# Fitting a nanobody to a staphylococcal helix-turn-helix protein

The nanobody covers a patch of helices and adjoining loops on a helix-turn-helix family protein from Staphylococcus. Aromatic and aliphatic side chains share this surface with polar and charged ones.

Target sequence: MALKKQIEKNYRLKNLRDKQGYSQKDMGKFLGISHVTYSSKEIGKMLFTHKEMLIIAKLFNTTLDDLFWEEFKEEVENGKQHQI

Starting nanobody: QVQLQESGGGLVQAGGSLRLSCTTSGFTDSLVTVSWFRQAPGEEREFVGAIITVVDITDYADSVKGRFTISRDNAKNTFYLQMNSLKTEDTAVYYCAAMKTATRRPSNPELYEYWGQGTQVTVSS

Backbone model:
Amino acid sequence: MALKKQIEKNYRLKNLRDKQGYSQKDMGKFLGISHVTYSSKEIGKMLFTHKEMLIIAKLFNTTLDDLFWEEFKEEVENGKQHQI
Amino acid sequence: QVQLQESGGGLVQAGGSLRLSCTTSGFTDSLVTVSWFRQAPGEEREFVGAIITVVDITDYADSVKGRFTISRDNAKNTFYLQMNSLKTEDTAVYYCAAMKTATRRPSNPELYEYWGQGTQVTVSS
Repeated sequence: MALKKQIEKNYRLKNLRDKQGYSQKDMGKFLGISHVTYSSKEIGKMLFTHKEMLIIAKLFNTTLDDLFWEEFKEEVENGKQHQI
Repeated sequence: QVQLQESGGGLVQAGGSLRLSCTTSGFTDSLVTVSWFRQAPGEEREFVGAIITVVDITDYADSVKGRFTISRDNAKNTFYLQMNSLKTEDTAVYYCAAMKTATRRPSNPELYEYWGQGTQVTVSS
């Protein structure tokens, strides 16, 4: 319905999570959210918060732009004042 | 470059306690998993426990659960292994190790990029 529902599944994050052996439930525990909420964010139905993005990037030894660049670009182009 | 230095080993009687330190230097805020391993003479290196630094979640080998605790002091760039109720089978060289990512398999020593030189712990009966 909203343009934000067009954000693709975060396949890069899913691949990193799978490589390190973590379930969506494990990720929910790390972020302090339910695994259902984590799943909604990983598949692009909800956005991660900036705190969540920083934790995830740190956990997998990578950068925000490696994992979340397309989300940031979409937000900058569409909204400009609500992110970062 | 990241460097690790263990200290605090020594001789202690069975039933006693000892605290080991692992002091880190270099780009230490890049370390995500910090672990302790031990190796007795003639044996393979054995996992003792790990901490995921970003979220402070710990994991321990069954042989030490309830007796050993990992903690840290970020101001000192130091990780601790508190060893209580020591047994003679705890006698080993203890190593700290670190890597830049989290894993569900922290017990696999091949995953670790950085290792200390080790500190001897001897538990006498």

Numbering runs sequentially along each chain and follows no antibody scheme. All structures and binding changes here are computed predictions, not experimental observations.

Of the binder's three recognition loops, CDR1 meets target K58 and L59, while CDR2 covers K29, F30, I55 and K58. CDR3 reaches target Q20, G21, Y22, D26, L59 and N61. Each mutant is made from, and compared with, the baseline, meaning the best design so far.

## K100L

Problem: Is K100L likely to improve, impair or maintain binding?

Solution: It likely maintains binding. Leucine touches target N61 as lysine does, suggesting that this CDR3 position needs no positive charge. In CDR1, a hydrogen bond to target K58 passes from the binder's D29 backbone to S30. The swap is not kept.

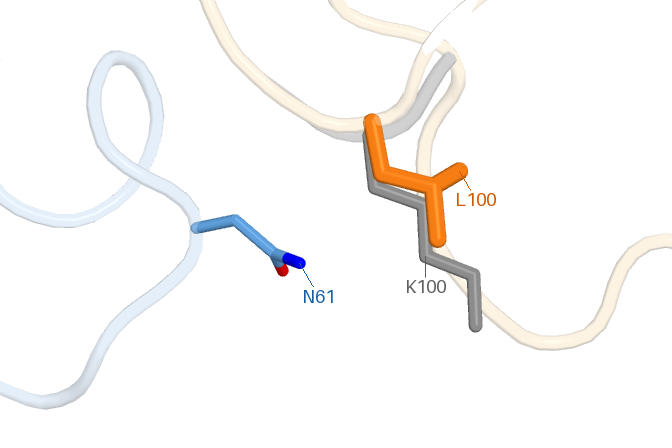
K100L beside target N61, with the old side chain gray, the new one orange and the target blue. Dashes in these pictures mark polar contacts in a single prediction; the description keeps to bonds found in a majority of the models.

## V32M+A102T

Problem: Is predicted binding preserved, improved or reduced following V32M+A102T?

Solution: Reduced. In the baseline, binder V32 and A102 both rest against target L59, and A102 also touches Y22 and shares a backbone hydrogen bond with L59. The mutant has no reliable placement and is dropped. Either larger side chain may crowd this spot.

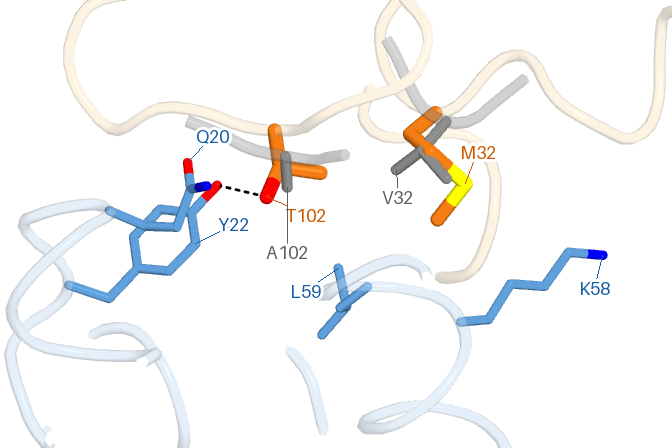
V32M+A102T with target Q20, Y22, K58 and L59.

## A102Q

Problem: How does A102Q alter the modelled interaction?

Solution: The interaction is diminished, so alanine stays. The new contacts are uncertain, but glutamine plausibly needs more room than exists beside target Y22 and L59, where the two backbones meet.

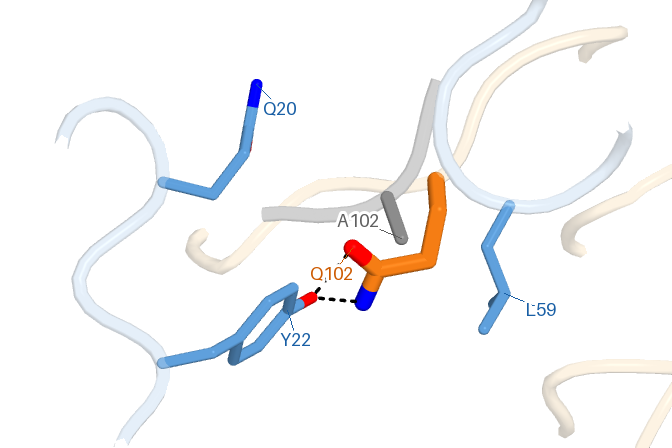
A102Q with target Q20, Y22 and L59.

## I57P+T101Y

Problem: Does I57P+T101Y outperform the baseline in predicted binding?

Solution: Yes, and it becomes the baseline. Binder position 101 trades a hydrogen bond to the target's L59 backbone for contact with F60, a suitable partner for an aromatic ring. In CDR2, proline keeps the contact with target F30 but loses K29. Binder V32 now reaches target K58, and binder T103 touches and hydrogen-bonds to target Q20. This pair alone cannot show which swap helps.

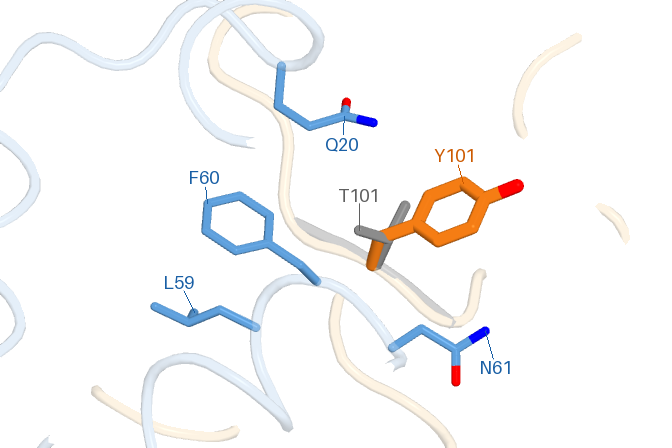
T101Y with target Q20, L59, F60 and N61.

## P57N+R104L

Problem: Is binding lost with P57N+R104L?

Solution: Yes, predicted binding declines sharply. Binder R104 lies along target G21 and Y22, shares a backbone hydrogen bond with Q20 and forms a salt bridge with D26. Leucine cannot make that bridge, and polar asparagine may suit target F30 less than proline does. The mutant's placement is uncertain, either swap could be responsible, and neither is kept.

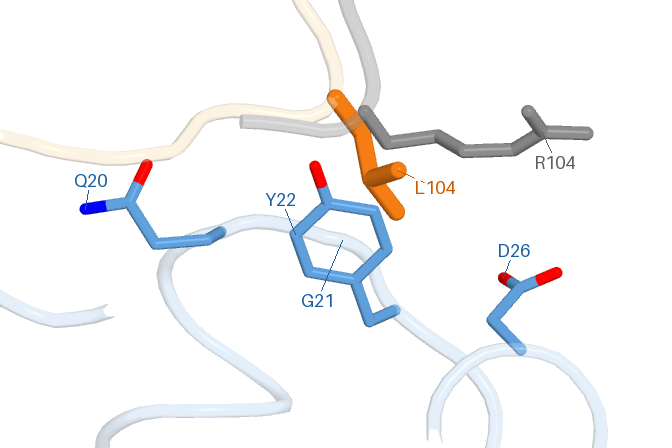
R104L laid onto the baseline's pose, with target Q20, G21, Y22 and D26.

## K100W+R104S

Problem: Should K100W+R104S improve, impair or maintain binding?

Solution: It is expected to impair binding greatly, and the baseline stands. Binder K100 only grazes target K58 and N61, whereas R104 pairs with D26. No dependable complex emerges. Losing the arginine is a plausible cause, though tryptophan's bulk may contribute.

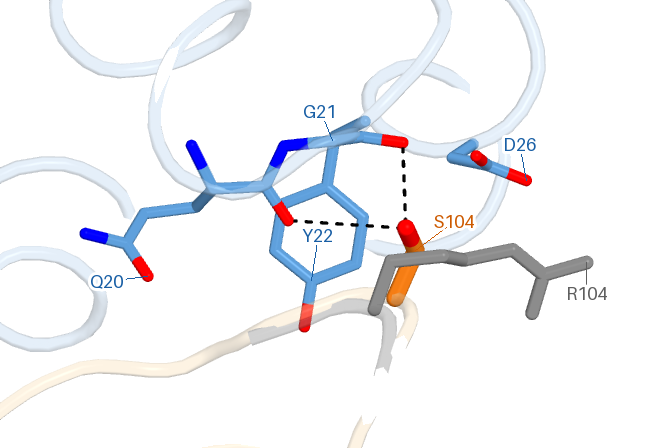
R104S with target Q20, G21, Y22 and D26.

## P57I

Problem: Following P57I, is modelled binding preserved, improved or reduced?

Solution: Improved. Isoleucine keeps the contact with target F30 and regains K29, perhaps by reaching the lysine's hydrocarbon stretch. This new baseline differs from the start only by T101Y, so the earlier gain belongs to tyrosine and comes despite proline.

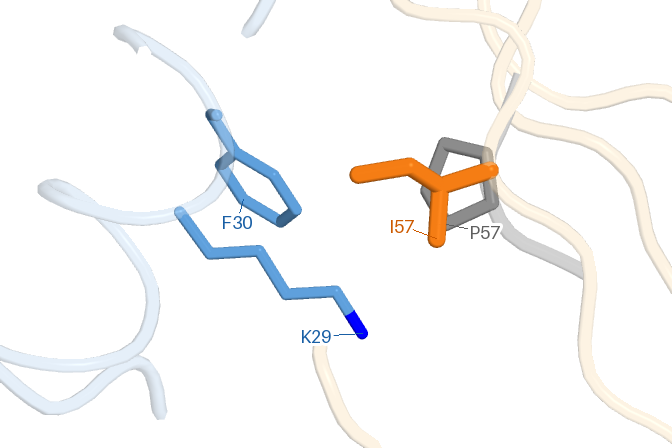
P57I with target K29 and F30.

## D29N+Y101L

Problem: What does D29N+Y101L do to the predicted interaction?

Solution: It leaves it about the same. Binder residue 29 bonds to target K58 through its backbone, which asparagine also supplies. Leucine touches target Q20 and F60 as tyrosine does, suggesting that hydrophobic bulk matters more than the ring. Binder T103 loses its bond to the Q20 backbone. The baseline is unchanged.

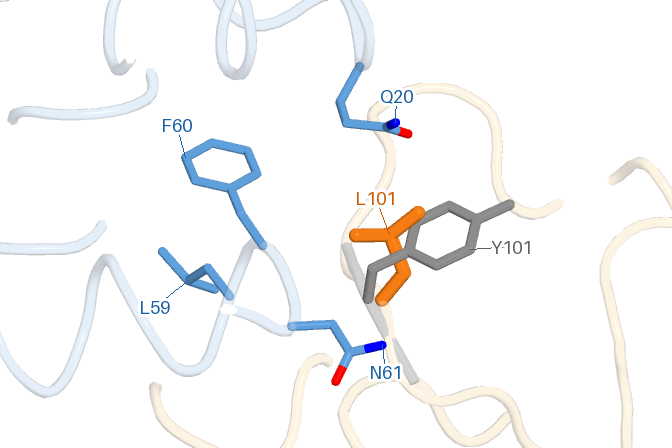
Y101L with target Q20, L59, F60 and N61.

## V32L+Y101T

Problem: Is V32L+Y101T expected to outperform the baseline at binding?

Solution: No, it is predicted to underperform badly and is discarded. Its contacts cannot be assigned with confidence. Threonine undoes the helpful tyrosine swap beside target Q20 and F60, and leucine may also crowd target L59.

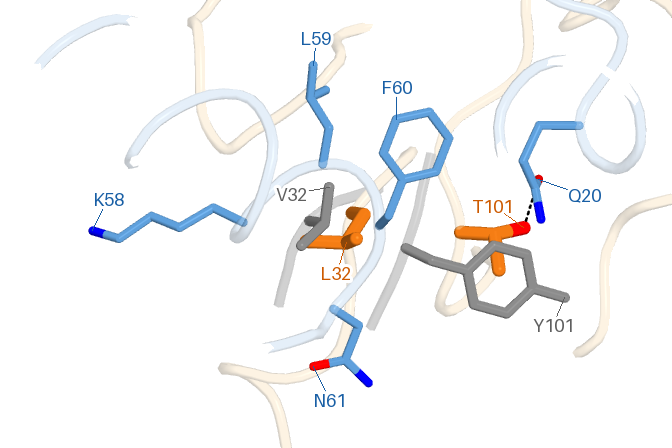
V32L+Y101T with target Q20, K58, L59, F60 and N61.

## I52Y+A102W

Problem: Does I52Y+A102W cost the nanobody binding?

Solution: Yes, computed binding falls steeply. Binder I52 ordinarily meets target F30, and A102 sits against Y22 and L59. With large rings at both positions, no convincing fit appears, and neither is retained. Crowding at 102 would agree with A102Q, but the effect of I52Y cannot be separated.

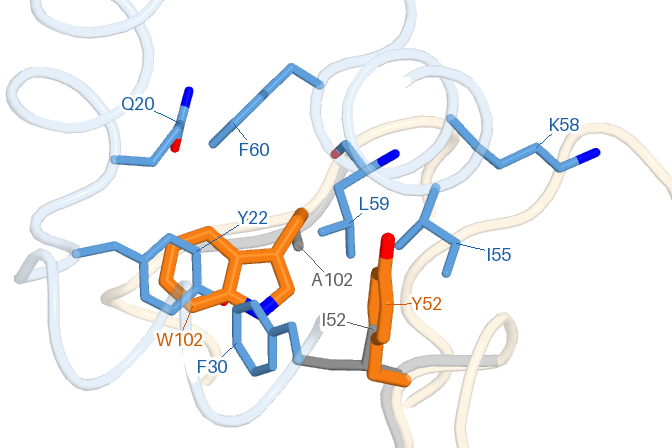
I52Y+A102W laid onto the baseline's pose, with target residues including Y22, F30 and L59.

## K100Q+Y101S

Problem: Would K100Q+Y101S improve, impair or maintain binding?

Solution: It is predicted to impair binding severely, so the baseline holds. The mutant cannot be placed reliably, but serine seems too small and polar to replace tyrosine against target Q20 and F60. Binder position 100, beside target N61, tolerates leucine, which makes glutamine the less likely cause.

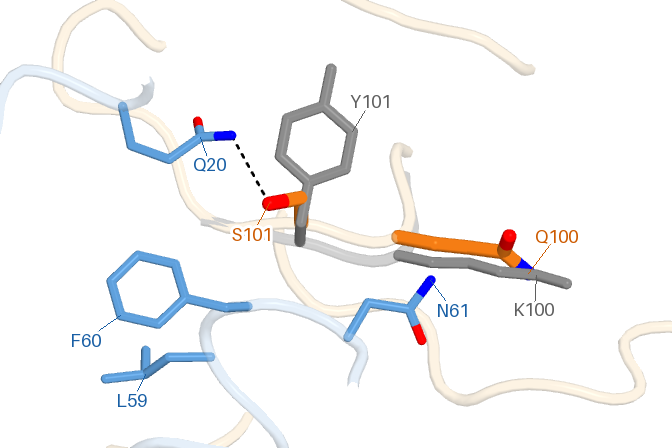
K100Q+Y101S with target Q20, L59, F60 and N61.

## T103V

Problem: Is computed binding preserved, improved or reduced after T103V?

Solution: Greatly reduced. Binder T103 touches target Q20 and hydrogen-bonds to both its backbone and its side chain. Valine, similar in size but lacking the hydroxyl, keeps only the bond from its own backbone to target Y22. Binder Y101 also loses its packing against target F60, as does A102 against L59, so the hydroxyl probably helps position the loop. Threonine stays.

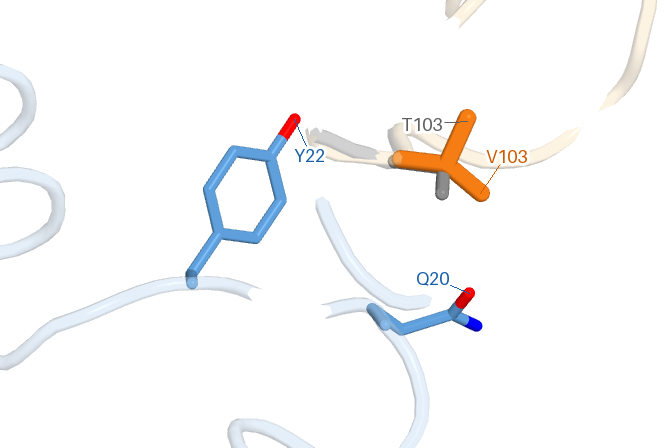
T103V with target Q20 and Y22.

## V32D+R104Y

Problem: How does V32D+R104Y change the predicted interaction?

Solution: It is strongly diminished, and both swaps are dropped. Without a trustworthy complex, the reasons are inferences: aspartate brings a charge to valine's place against hydrophobic target L59, and tyrosine cannot replace the salt bridge to target D26.

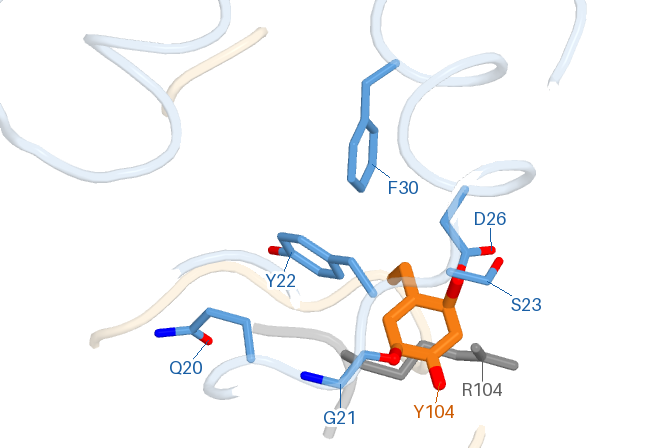
R104Y with target Q20, G21, Y22, S23, D26 and F30.

## V32I+K100T

Problem: Does V32I+K100T beat the baseline in modelled binding?

Solution: No, it underperforms and is set aside. Isoleucine touches target K58 as well as L59, and threonine replaces a simple contact with target N61 by a hydrogen bond. The bond to K58 shifts from binder D29 to S30. These contacts do not explain the decline.

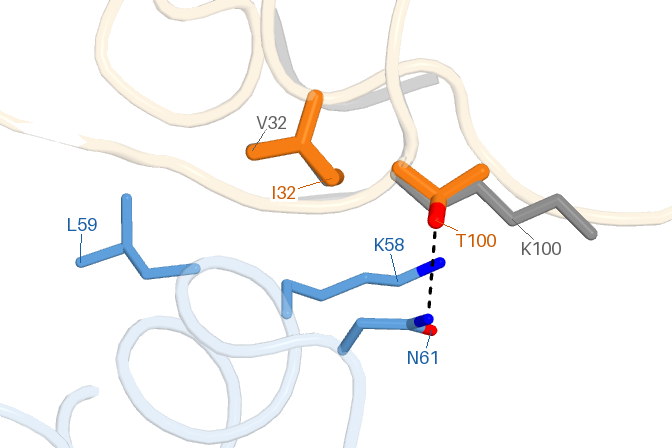
V32I+K100T with target K58, L59 and N61.

## T103W

Problem: Is binding lost with T103W?

Solution: Yes, predicted binding drops far below the baseline, which is retained. No clear binding arrangement emerges. Like valine, tryptophan lacks the hydroxyl that bonds to target Q20, and it may also be too large for the site.

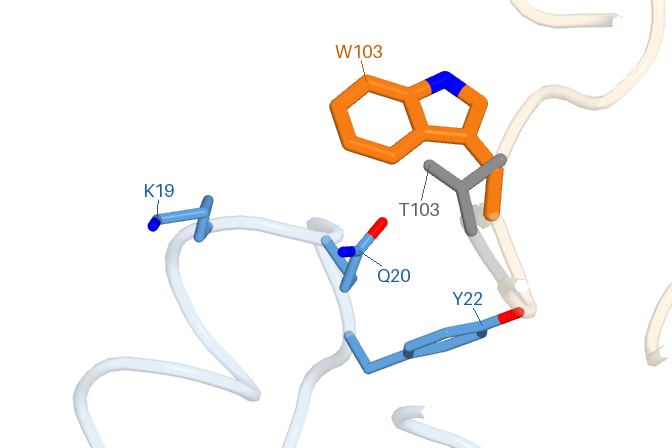
T103W with target K19, Q20 and Y22.

## V32I+Y101R

Problem: Is V32I+Y101R likely to improve, impair or maintain binding?

Solution: A large impairment is predicted, and neither swap carries forward. The new contacts are unresolved. Arginine's charge may suit target F60 poorly compared with tyrosine or leucine, though isoleucine beside target L59 may share the cost.

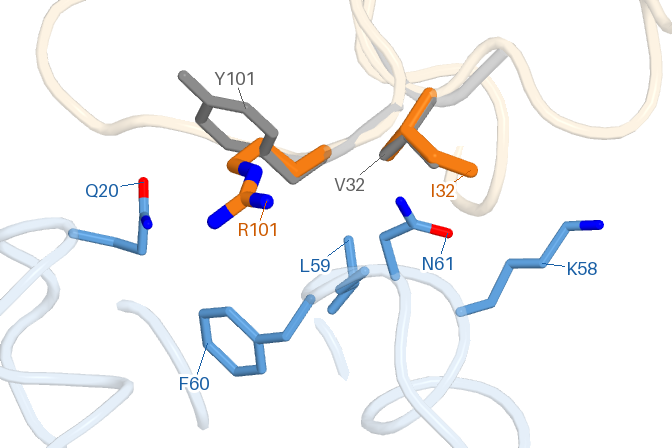
V32I+Y101R with target Q20, K58, L59, F60 and N61.

## P106R+E113D

Problem: Is predicted binding preserved, improved or reduced following P106R+E113D?

Solution: Improved, and both swaps join the baseline. Neither CDR3 position touches the target consistently, before or after, so contacts do not explain the gain. An effect on loop shape or overall charge is possible, from either swap or both.

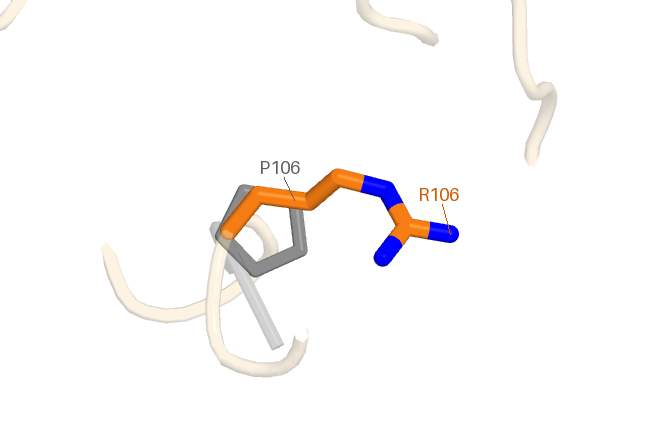
P106R, with no target residue close enough to be drawn.

## What this target wants from a binder

The best design is T101Y+P106R+E113D. It is predicted to bind far better than the start, with moderate confidence in its modelled interface.

Final nanobody: QVQLQESGGGLVQAGGSLRLSCTTSGFTDSLVTVSWFRQAPGEEREFVGAIITVVDITDYADSVKGRFTISRDNAKNTFYLQMNSLKTEDTAVYYCAAMKYATRRRSNPELYDYWGQGTQVTVSS

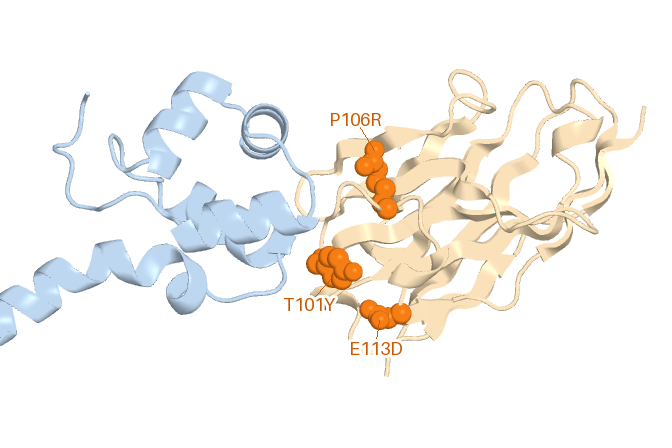
The final complex, with the target pale blue, the binder pale orange and the T101Y+P106R+E113D side chains as orange spheres.

The predictions favor an interface carried by binder residues 101 to 104. They prefer a large, uncharged side chain such as tyrosine or leucine at 101, against target Q20 and F60, and a small alanine at 102, beside Y22 and L59. Threonine at 103 supplies a hydroxyl for target Q20. Arginine at 104 pairs with target D26, although it is only ever replaced alongside another swap.

Around this core, the favored binder keeps V32 against target K58 and L59, and aliphatic I52, V54, V55 and I57 over the surface around target F30 and I55. Binder position 100 accepts leucine, and R106 with D113 helps as a pair without steady contact.

The predictions argue against enlarging 102, removing the hydroxyl at 103 or placing proline at 57. On the less direct evidence of paired swaps, they also discourage serine or arginine at 101 and replacing V32 or R104.